User: The target is a barstar (barnase inhibitor) domain-containing protein from Streptomyces.

Target sequence: MLSVYVIEGRRVTTPAGFWRAVGEAVNGPGGYFGHNRDAFADCLSGGFGTPEDGGFAFEWRDHDVSRRALGPAFFDELVEIMEERAPGALRLR

Starting binder sequence: SPMDDPAIKKVLEEEDNVRLEIFSKVVELFKKGVDIKKVQELFNMLDDITDKVNEAVAKIPEEPEKALKELKKALKEMEKLLKIVEKELKKV

Structure prediction before any mutation:
């Protein structure tokens, strides 16, 4: 059983946009999945929203658009958090 | 280096422990059936305090005494939130 959470990179161009997008992808409209880096990392560690068996992936479509808009430093930090807390879950498209 | 100040390191460690304890307990509230709007309110309160911690941390290199004062204030706010969350847990 694999849950695939889609992040539409063309719509994710600010930090607030990212928190909103992951919250919606995981927990539905208006959903929460952290509103800062620390909270996002905690959620990813299996604390809230994702399947307990770790059967999930994030598909970040058009990620290069997000990287340019967010800036490389912030984007790369988000990727690092995702790779550390949910190894193998991130799919950059 | 101001980042090596034992008082700063202690407050940061304590803050990190309390933050994770709050997070874990709010998740417990959710798993016990507490309304999602209440759960999100508690998470948002924690995130607001965590933002204050990070703002204070950014001041450590240039204003370490001011940063420490702000860190201690944020820790007190977190301890207050922990008590609120613990009271909510006793209700369920």
């Amino acid at each position: 059983m694999l849950s695939v959470y889609v992040i539409e990179g063309r719509r994710v161009t600010t930090p607030a946009g990212f928190w909103r997008a992951v919250g919606e992808a995981v927990n539905g409209p208006g959903g929460y999945f952290g509103h800062n880096r620390d909270a996002f990392a905690d959620c990813l560690s299996g604390g809230f929203g994702t399947p307990e068996d770790g059967g999930f992936a994030f598909e970040w479509r058009d990620h290069d658009v997000s990287r340019r808009a967010l800036g490389p430093a912030f984007f790369d930090e988000l990727v690092e958090i995702m790779e550390e807390r949910a190894p193998g879950a991130l799919r950059l498209r | 280096s101001p980042m090596d100040d034992p008082a700063i390191k202690k407050v940061l460690e304590e803050e990190d422990n309390v933050r994770l304890e709050i997070f874990s307990k709010v998740v417990e509230l959710f798993k016990k059936g507490v309304d999602i709007k209440k759960v999100q309110e508690l998470f948002n309160m924690l995130d607001d305090i965590t933002d204050k911690v990070n703002e204070a941390v950014a001041k450590i290199p240039e204003e370490p005494e001011k940063a420490l004062k702000e860190l201690k204030k944020a820790l007190k706010e977190m301890e207050k939130l922990l008590k609120i969350v613990e009271k909510e847990l006793k209700k369920v």

Model: Every structure and outcome here is a computed prediction about the interface, and none is a laboratory measurement.

User: What happens when the first step changes the binder's phenylalanine 43 to tyrosine?

Model: Predicted affinity falls sharply. In the starting design, Phe43 sits on helix 2 and rests against the target's Tyr32 and Phe48. With tyrosine there, the binder cannot be placed reliably on the target. The only addition is a hydroxyl, which may crowd the site or be buried without a hydrogen-bond partner. The starting design remains the incumbent, the best design so far.

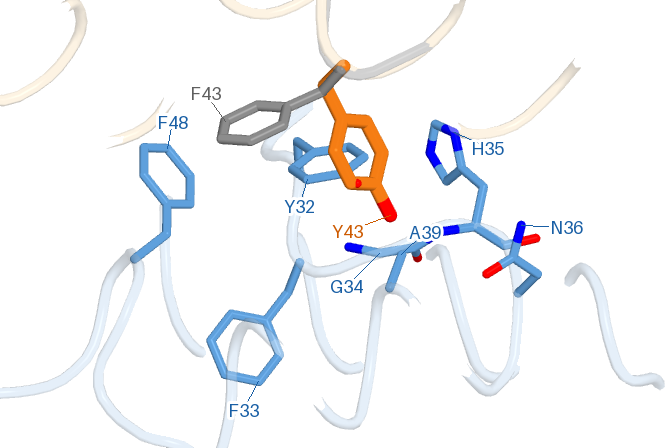
Phenylalanine 43 to tyrosine, overlaid on the earlier pose near target Tyr32 and Phe48, with the old side chain gray, the new one orange and target residues blue. In every panel, a dashed line is a polar contact in that particular model; the description keeps to bonds found in a majority of the models.

User: What about aspartate 47 to leucine, on the same helix?

Model: This is a far poorer predicted binder, so the incumbent stays. Asp47 lies against the target's Tyr32 and His35, hydrogen bonding to Tyr32 and to the backbone of His35, while its own backbone bonds to target Asn36. The variant has no dependable bound arrangement, probably because leucine cannot supply the side-chain hydrogen bonds to this loop.

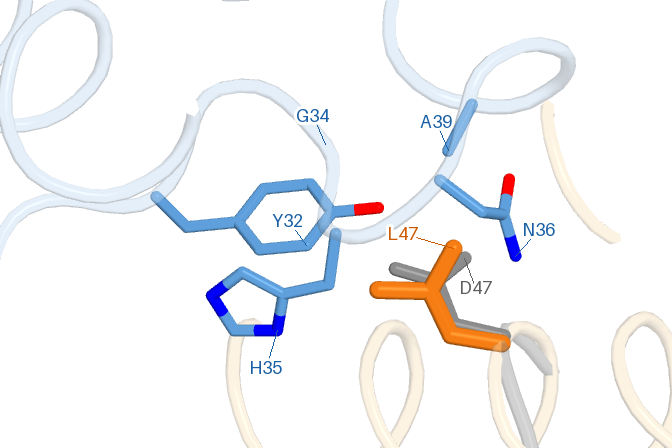
Aspartate 47 to leucine, overlaid on the earlier pose beside target Tyr32, His35 and Asn36.

User: On helix 1, how does arginine 19 to asparagine fare?

Model: The predicted effect is strongly negative, and Arg19 is kept. It forms a salt bridge with the target's Asp42 and touches its Asp38, whereas the variant's position on the target is uncertain. Short, neutral asparagine presumably lacks both the reach and the charge for this acidic patch.

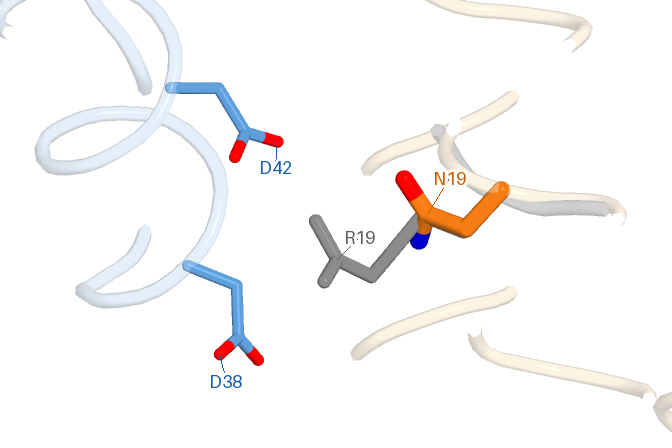
Arginine 19 to asparagine, overlaid on the earlier pose near target Asp38 and Asp42.

User: Suppose phenylalanine 23 to glycine comes with phenylalanine 43 to leucine?

Model: Predicted affinity falls steeply, and neither edit is kept. Phe23, on helix 1, covers the target's Asp42, Cys43 and Gly47, while Phe43 meets its Tyr32 and Phe48. No convincing complex emerges for the variant. Glycine removes a whole side chain and tends to loosen helices, but this step cannot separate the two edits.

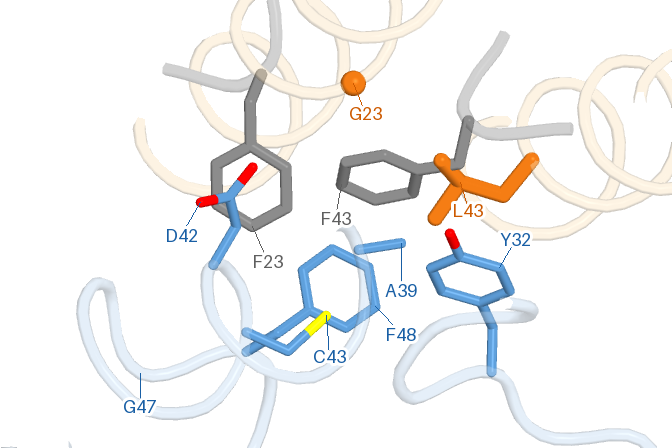
Phenylalanine 23 to glycine and phenylalanine 43 to leucine, with target Tyr32, Asp42, Cys43, Gly47 and Phe48.

User: What does asparagine 44 to leucine do?

Model: Predicted affinity rises, and this variant becomes the incumbent. Asn44, on helix 2, makes a hydrogen bond to the target's His35. Leu44 gives that up and lies against both His35 and Tyr32 of the target. Covering these rings with a nonpolar side chain seems to be worth more than a hydrogen bond that water could also provide.

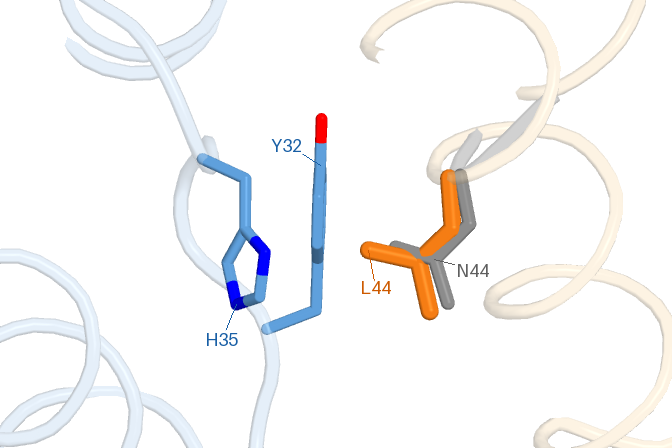
Asparagine 44 to leucine, beside target Tyr32 and His35.

User: And phenylalanine 30 to asparagine together with glutamine 40 to isoleucine?

Model: The pair gives a better predicted binder, and both edits join Leu44 in the incumbent. Position 30 on helix 1 still touches target Phe48, and position 40 on helix 2 still touches target Tyr32. Elsewhere, the binder's Val39 gains contact with target Phe48, and its Phe23 loses target Gly47. Isoleucine may suit the tyrosine ring better than polar glutamine does, but neither edit can be credited alone.

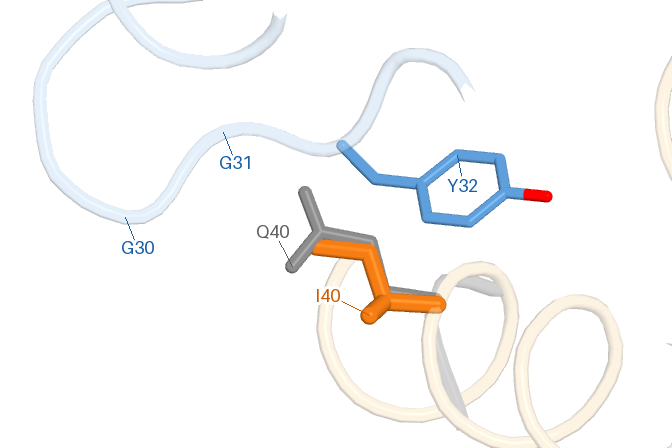
Glutamine 40 to isoleucine, near target Gly30, Gly31 and Tyr32.

User: How does aspartate 47 to glutamine compare with that incumbent?

Model: Its predicted effect is negative and large, so Asp47 stays. In place of aspartate's hydrogen bonds to the target loop around Tyr32 and His35, there is no trustworthy placement at all. Glutamine is polar, yet it fares badly just as leucine does, which suggests that the site needs aspartate's short reach, its charge or both.

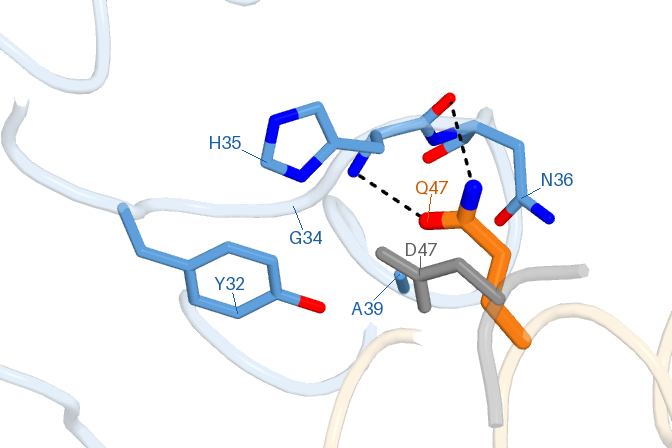
Aspartate 47 to glutamine, with target Tyr32, His35 and Asn36.

User: What comes of leucine 46 to arginine?

Model: The predicted effect is positive, and Arg46 enters the incumbent. Leu46, on helix 2, has no consistent contact with the target, whereas arginine forms a salt bridge with target Asp42, already the partner of binder Arg19. The bridge between binder Lys31 and target Glu52 is lost, but another positive charge at the acidic helix apparently outweighs that.

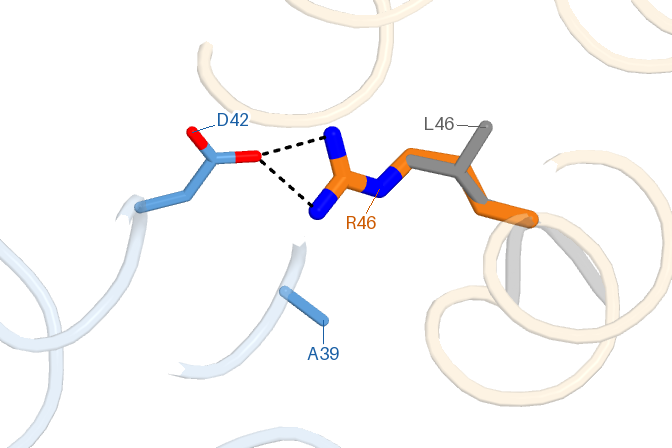
Leucine 46 to arginine, near target Ala39 and Asp42.

User: What if asparagine 30 to histidine is paired with lysine 32 to arginine?

Model: Predicted affinity is about unchanged, and the incumbent stands. His30 touches the target's Phe48 as Asn30 does, and position 32, also on helix 1, makes no lasting contact with either side chain. Phenylalanine, asparagine and histidine at position 30 all reach the same target ring, so this spot looks permissive.

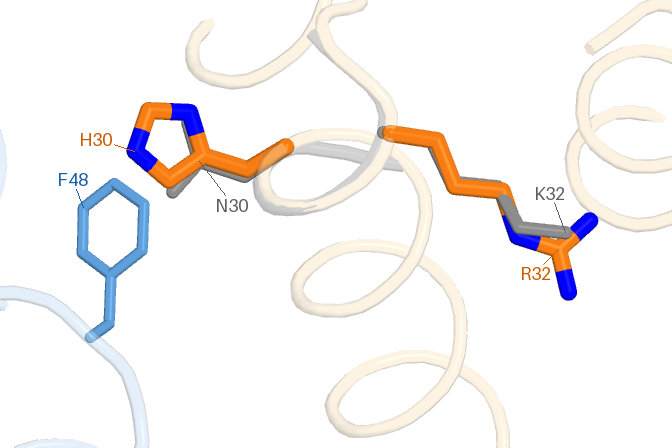
Asparagine 30 to histidine and lysine 32 to arginine, with target Phe48.

User: How about phenylalanine 23 to leucine with phenylalanine 43 to tyrosine?

Model: That makes a much poorer predicted binder, and both edits are dropped. The incumbent's Phe23 meets target Asp42 and Cys43, and its Phe43 meets target Tyr32 and Phe48, but the variant has no reliable fit. Tyr43 alone is enough for such a loss in the starting design, so this says little about Leu23.

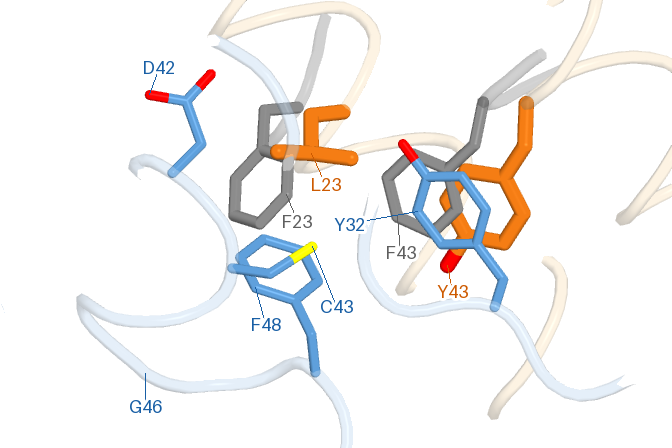
Phenylalanine 23 to leucine and phenylalanine 43 to tyrosine, with target Tyr32, Asp42, Cys43 and Phe48.

User: What follows from arginine 46 to serine plus asparagine 54 to glycine?

Model: Predicted affinity falls, leaving the incumbent in place. Arg46 loses its salt bridge to target Asp42, and Asn54, further along helix 2, loses its hydrogen bond to target Asp38. Neither replacement holds a contact, although binder Arg19 now touches that Asp38. Given the earlier gain from Arg46, the missing bridge probably matters, but glycine may contribute too.

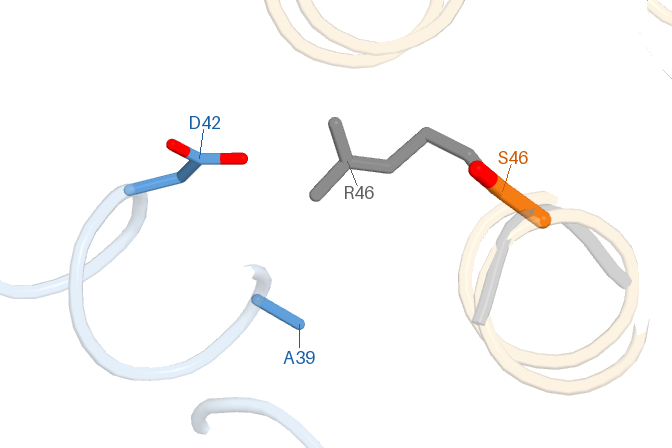
Arginine 46 to serine, near target Ala39 and Asp42.

User: And threonine 50 to glutamine?

Model: The predicted effect is roughly neutral, so Thr50 stays. Either side chain at this helix 2 position rests on the target's Asp38, and the longer glutamine finds no additional partner.

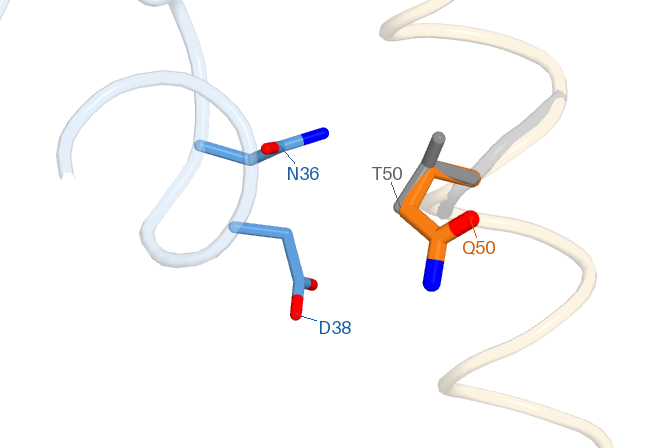
Threonine 50 to glutamine, beside target Asn36 and Asp38.

User: How do aspartate 51 to asparagine and asparagine 54 to aspartate do together?

Model: Predicted affinity holds about level, and the incumbent is retained. Asn51, on helix 2, keeps the hydrogen bond to target Asn36. Asp54 trades a hydrogen bond to target Asp38 for a close approach of two negative charges. Meanwhile, binder Arg19 and Thr50 gain contacts with target Asp38 and Asn36 respectively, and binder Lys31 regains its bridge to target Glu52. These gains may offset the expected repulsion.

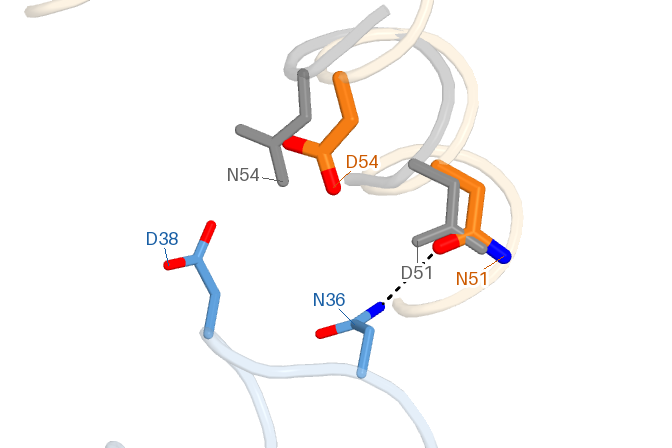
Aspartate 51 to asparagine and asparagine 54 to aspartate, with target Asn36 and Asp38.

User: What about phenylalanine 43 to isoleucine with asparagine 54 to arginine?

Model: The predicted effect is heavily negative, and neither edit goes forward. Ile43 keeps target Tyr32 but loses Phe48. Arg54 replaces the hydrogen bond to target Asp38 with a salt bridge, yet also presses against the like-charged target Arg37.

The binder's Asn30, Ile40 and Asp47 lose their packing against target Phe48, Tyr32 and His35 respectively, although its Phe23 picks up Phe48 and its Lys31 bridges to Glu52. A poor fit of isoleucine, which branches next to the backbone, could be responsible, as could the charge repulsion.

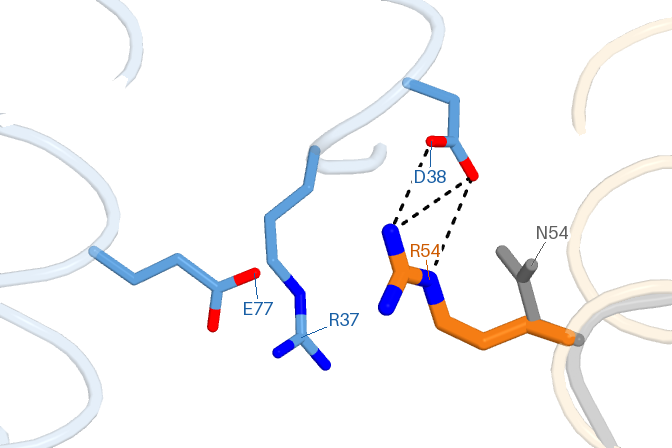
Asparagine 54 to arginine, near target Arg37, Asp38 and Glu77.

User: What does aspartate 51 to asparagine do by itself?

Model: It gives a comparable predicted binder, and the incumbent keeps Asp51. Both residues hydrogen bond to the target's Asn36, so the negative charge appears dispensable here.

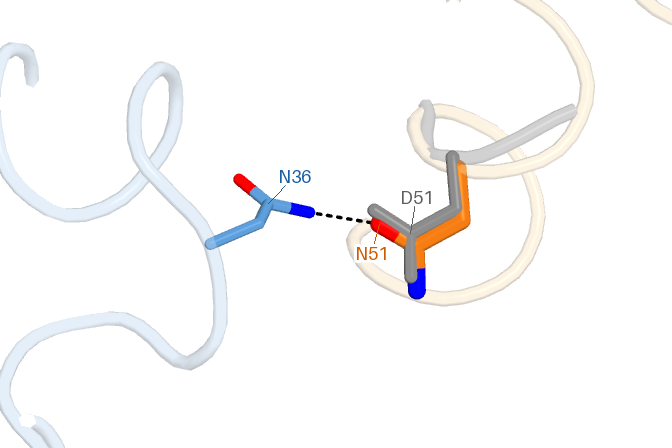
Aspartate 51 to asparagine, beside target Asn36.

User: And phenylalanine 43 to leucine by itself?

Model: Predicted affinity scarcely moves, and Phe43 stays. Leucine reaches both Tyr32 and Phe48 of the target, as phenylalanine does, so a well-fitting nonpolar side chain seems sufficient without a ring. This points toward Gly23 as the cause of the loss when the two edits come together, though that step starts from a different incumbent.

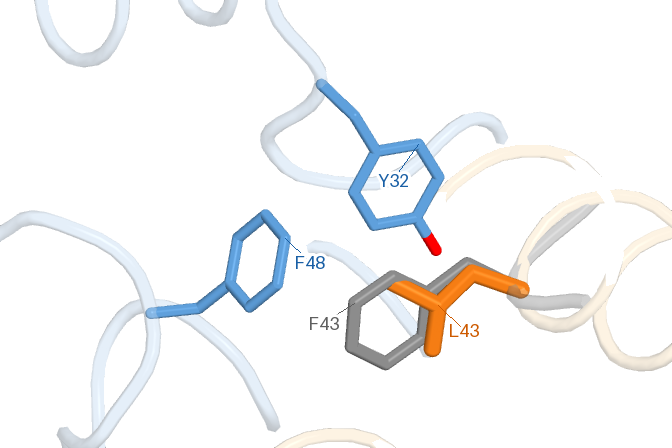
Phenylalanine 43 to leucine, with target Tyr32 and Phe48.

User: What happens with phenylalanine 23 to methionine plus phenylalanine 43 to leucine?

Model: The result is a poorer predicted binder, so the incumbent holds. Leu43 again touches target Tyr32 and Phe48, while Met23 keeps target Cys43 but loses Asp42. Since Leu43 alone is neutral, methionine is the likely cause, perhaps because a flexible chain covers this helix less well than a broad ring.

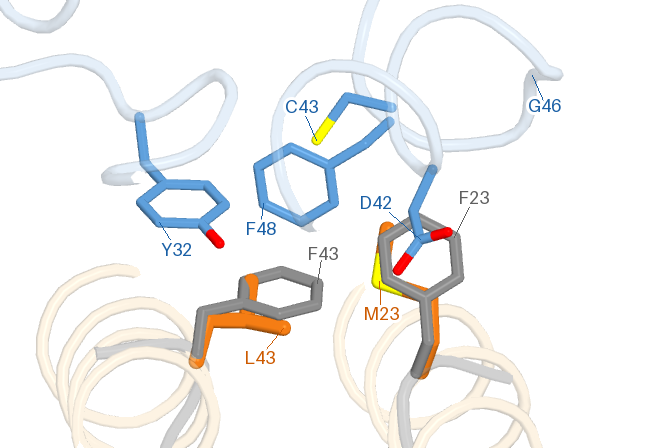
Phenylalanine 23 to methionine and phenylalanine 43 to leucine, with target Tyr32, Asp42, Cys43 and Phe48.

User: Which design is best overall?

Model: It is the incumbent carrying phenylalanine 30 to asparagine, glutamine 40 to isoleucine, asparagine 44 to leucine and leucine 46 to arginine. It is a far better predicted binder than the start, and its interface is modelled with confidence.

Final sequence: SPMDDPAIKKVLEEEDNVRLEIFSKVVELNKKGVDIKKVIELFLMRDDITDKVNEAVAKIPEEPEKALKELKKALKEMEKLLKIVEKELKKV

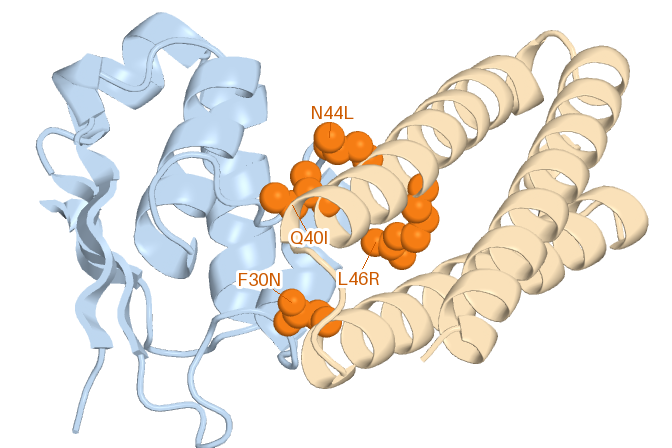
The final complex, with the target pale blue, the binder pale orange and side chains that differ from the start as orange spheres.

User: What does this target want from a binder?

Model: The predictions favor nonpolar cover for the target's Tyr32, His35 and Phe48. On the binder, that means phenylalanine or leucine at 43 and leucine at 44, with Val39 and Ile40 alongside. Next to these, they favor aspartate at 47 to hydrogen bond with the target loop. Facing the acidic target helix, they favor arginines at 19 and 46 paired with its Asp42, and phenylalanine at 23 across its Asp42 and Cys43.

Binder positions 30, 50 and 51 look more tolerant, accepting the tested replacements that preserve their contacts. The predictions disfavor tyrosine at 43, leucine or glutamine at 47, asparagine at 19, and probably glycine or methionine at 23. Isoleucine at 43 with arginine at 54, and serine at 46 with glycine at 54, are disfavored as pairs.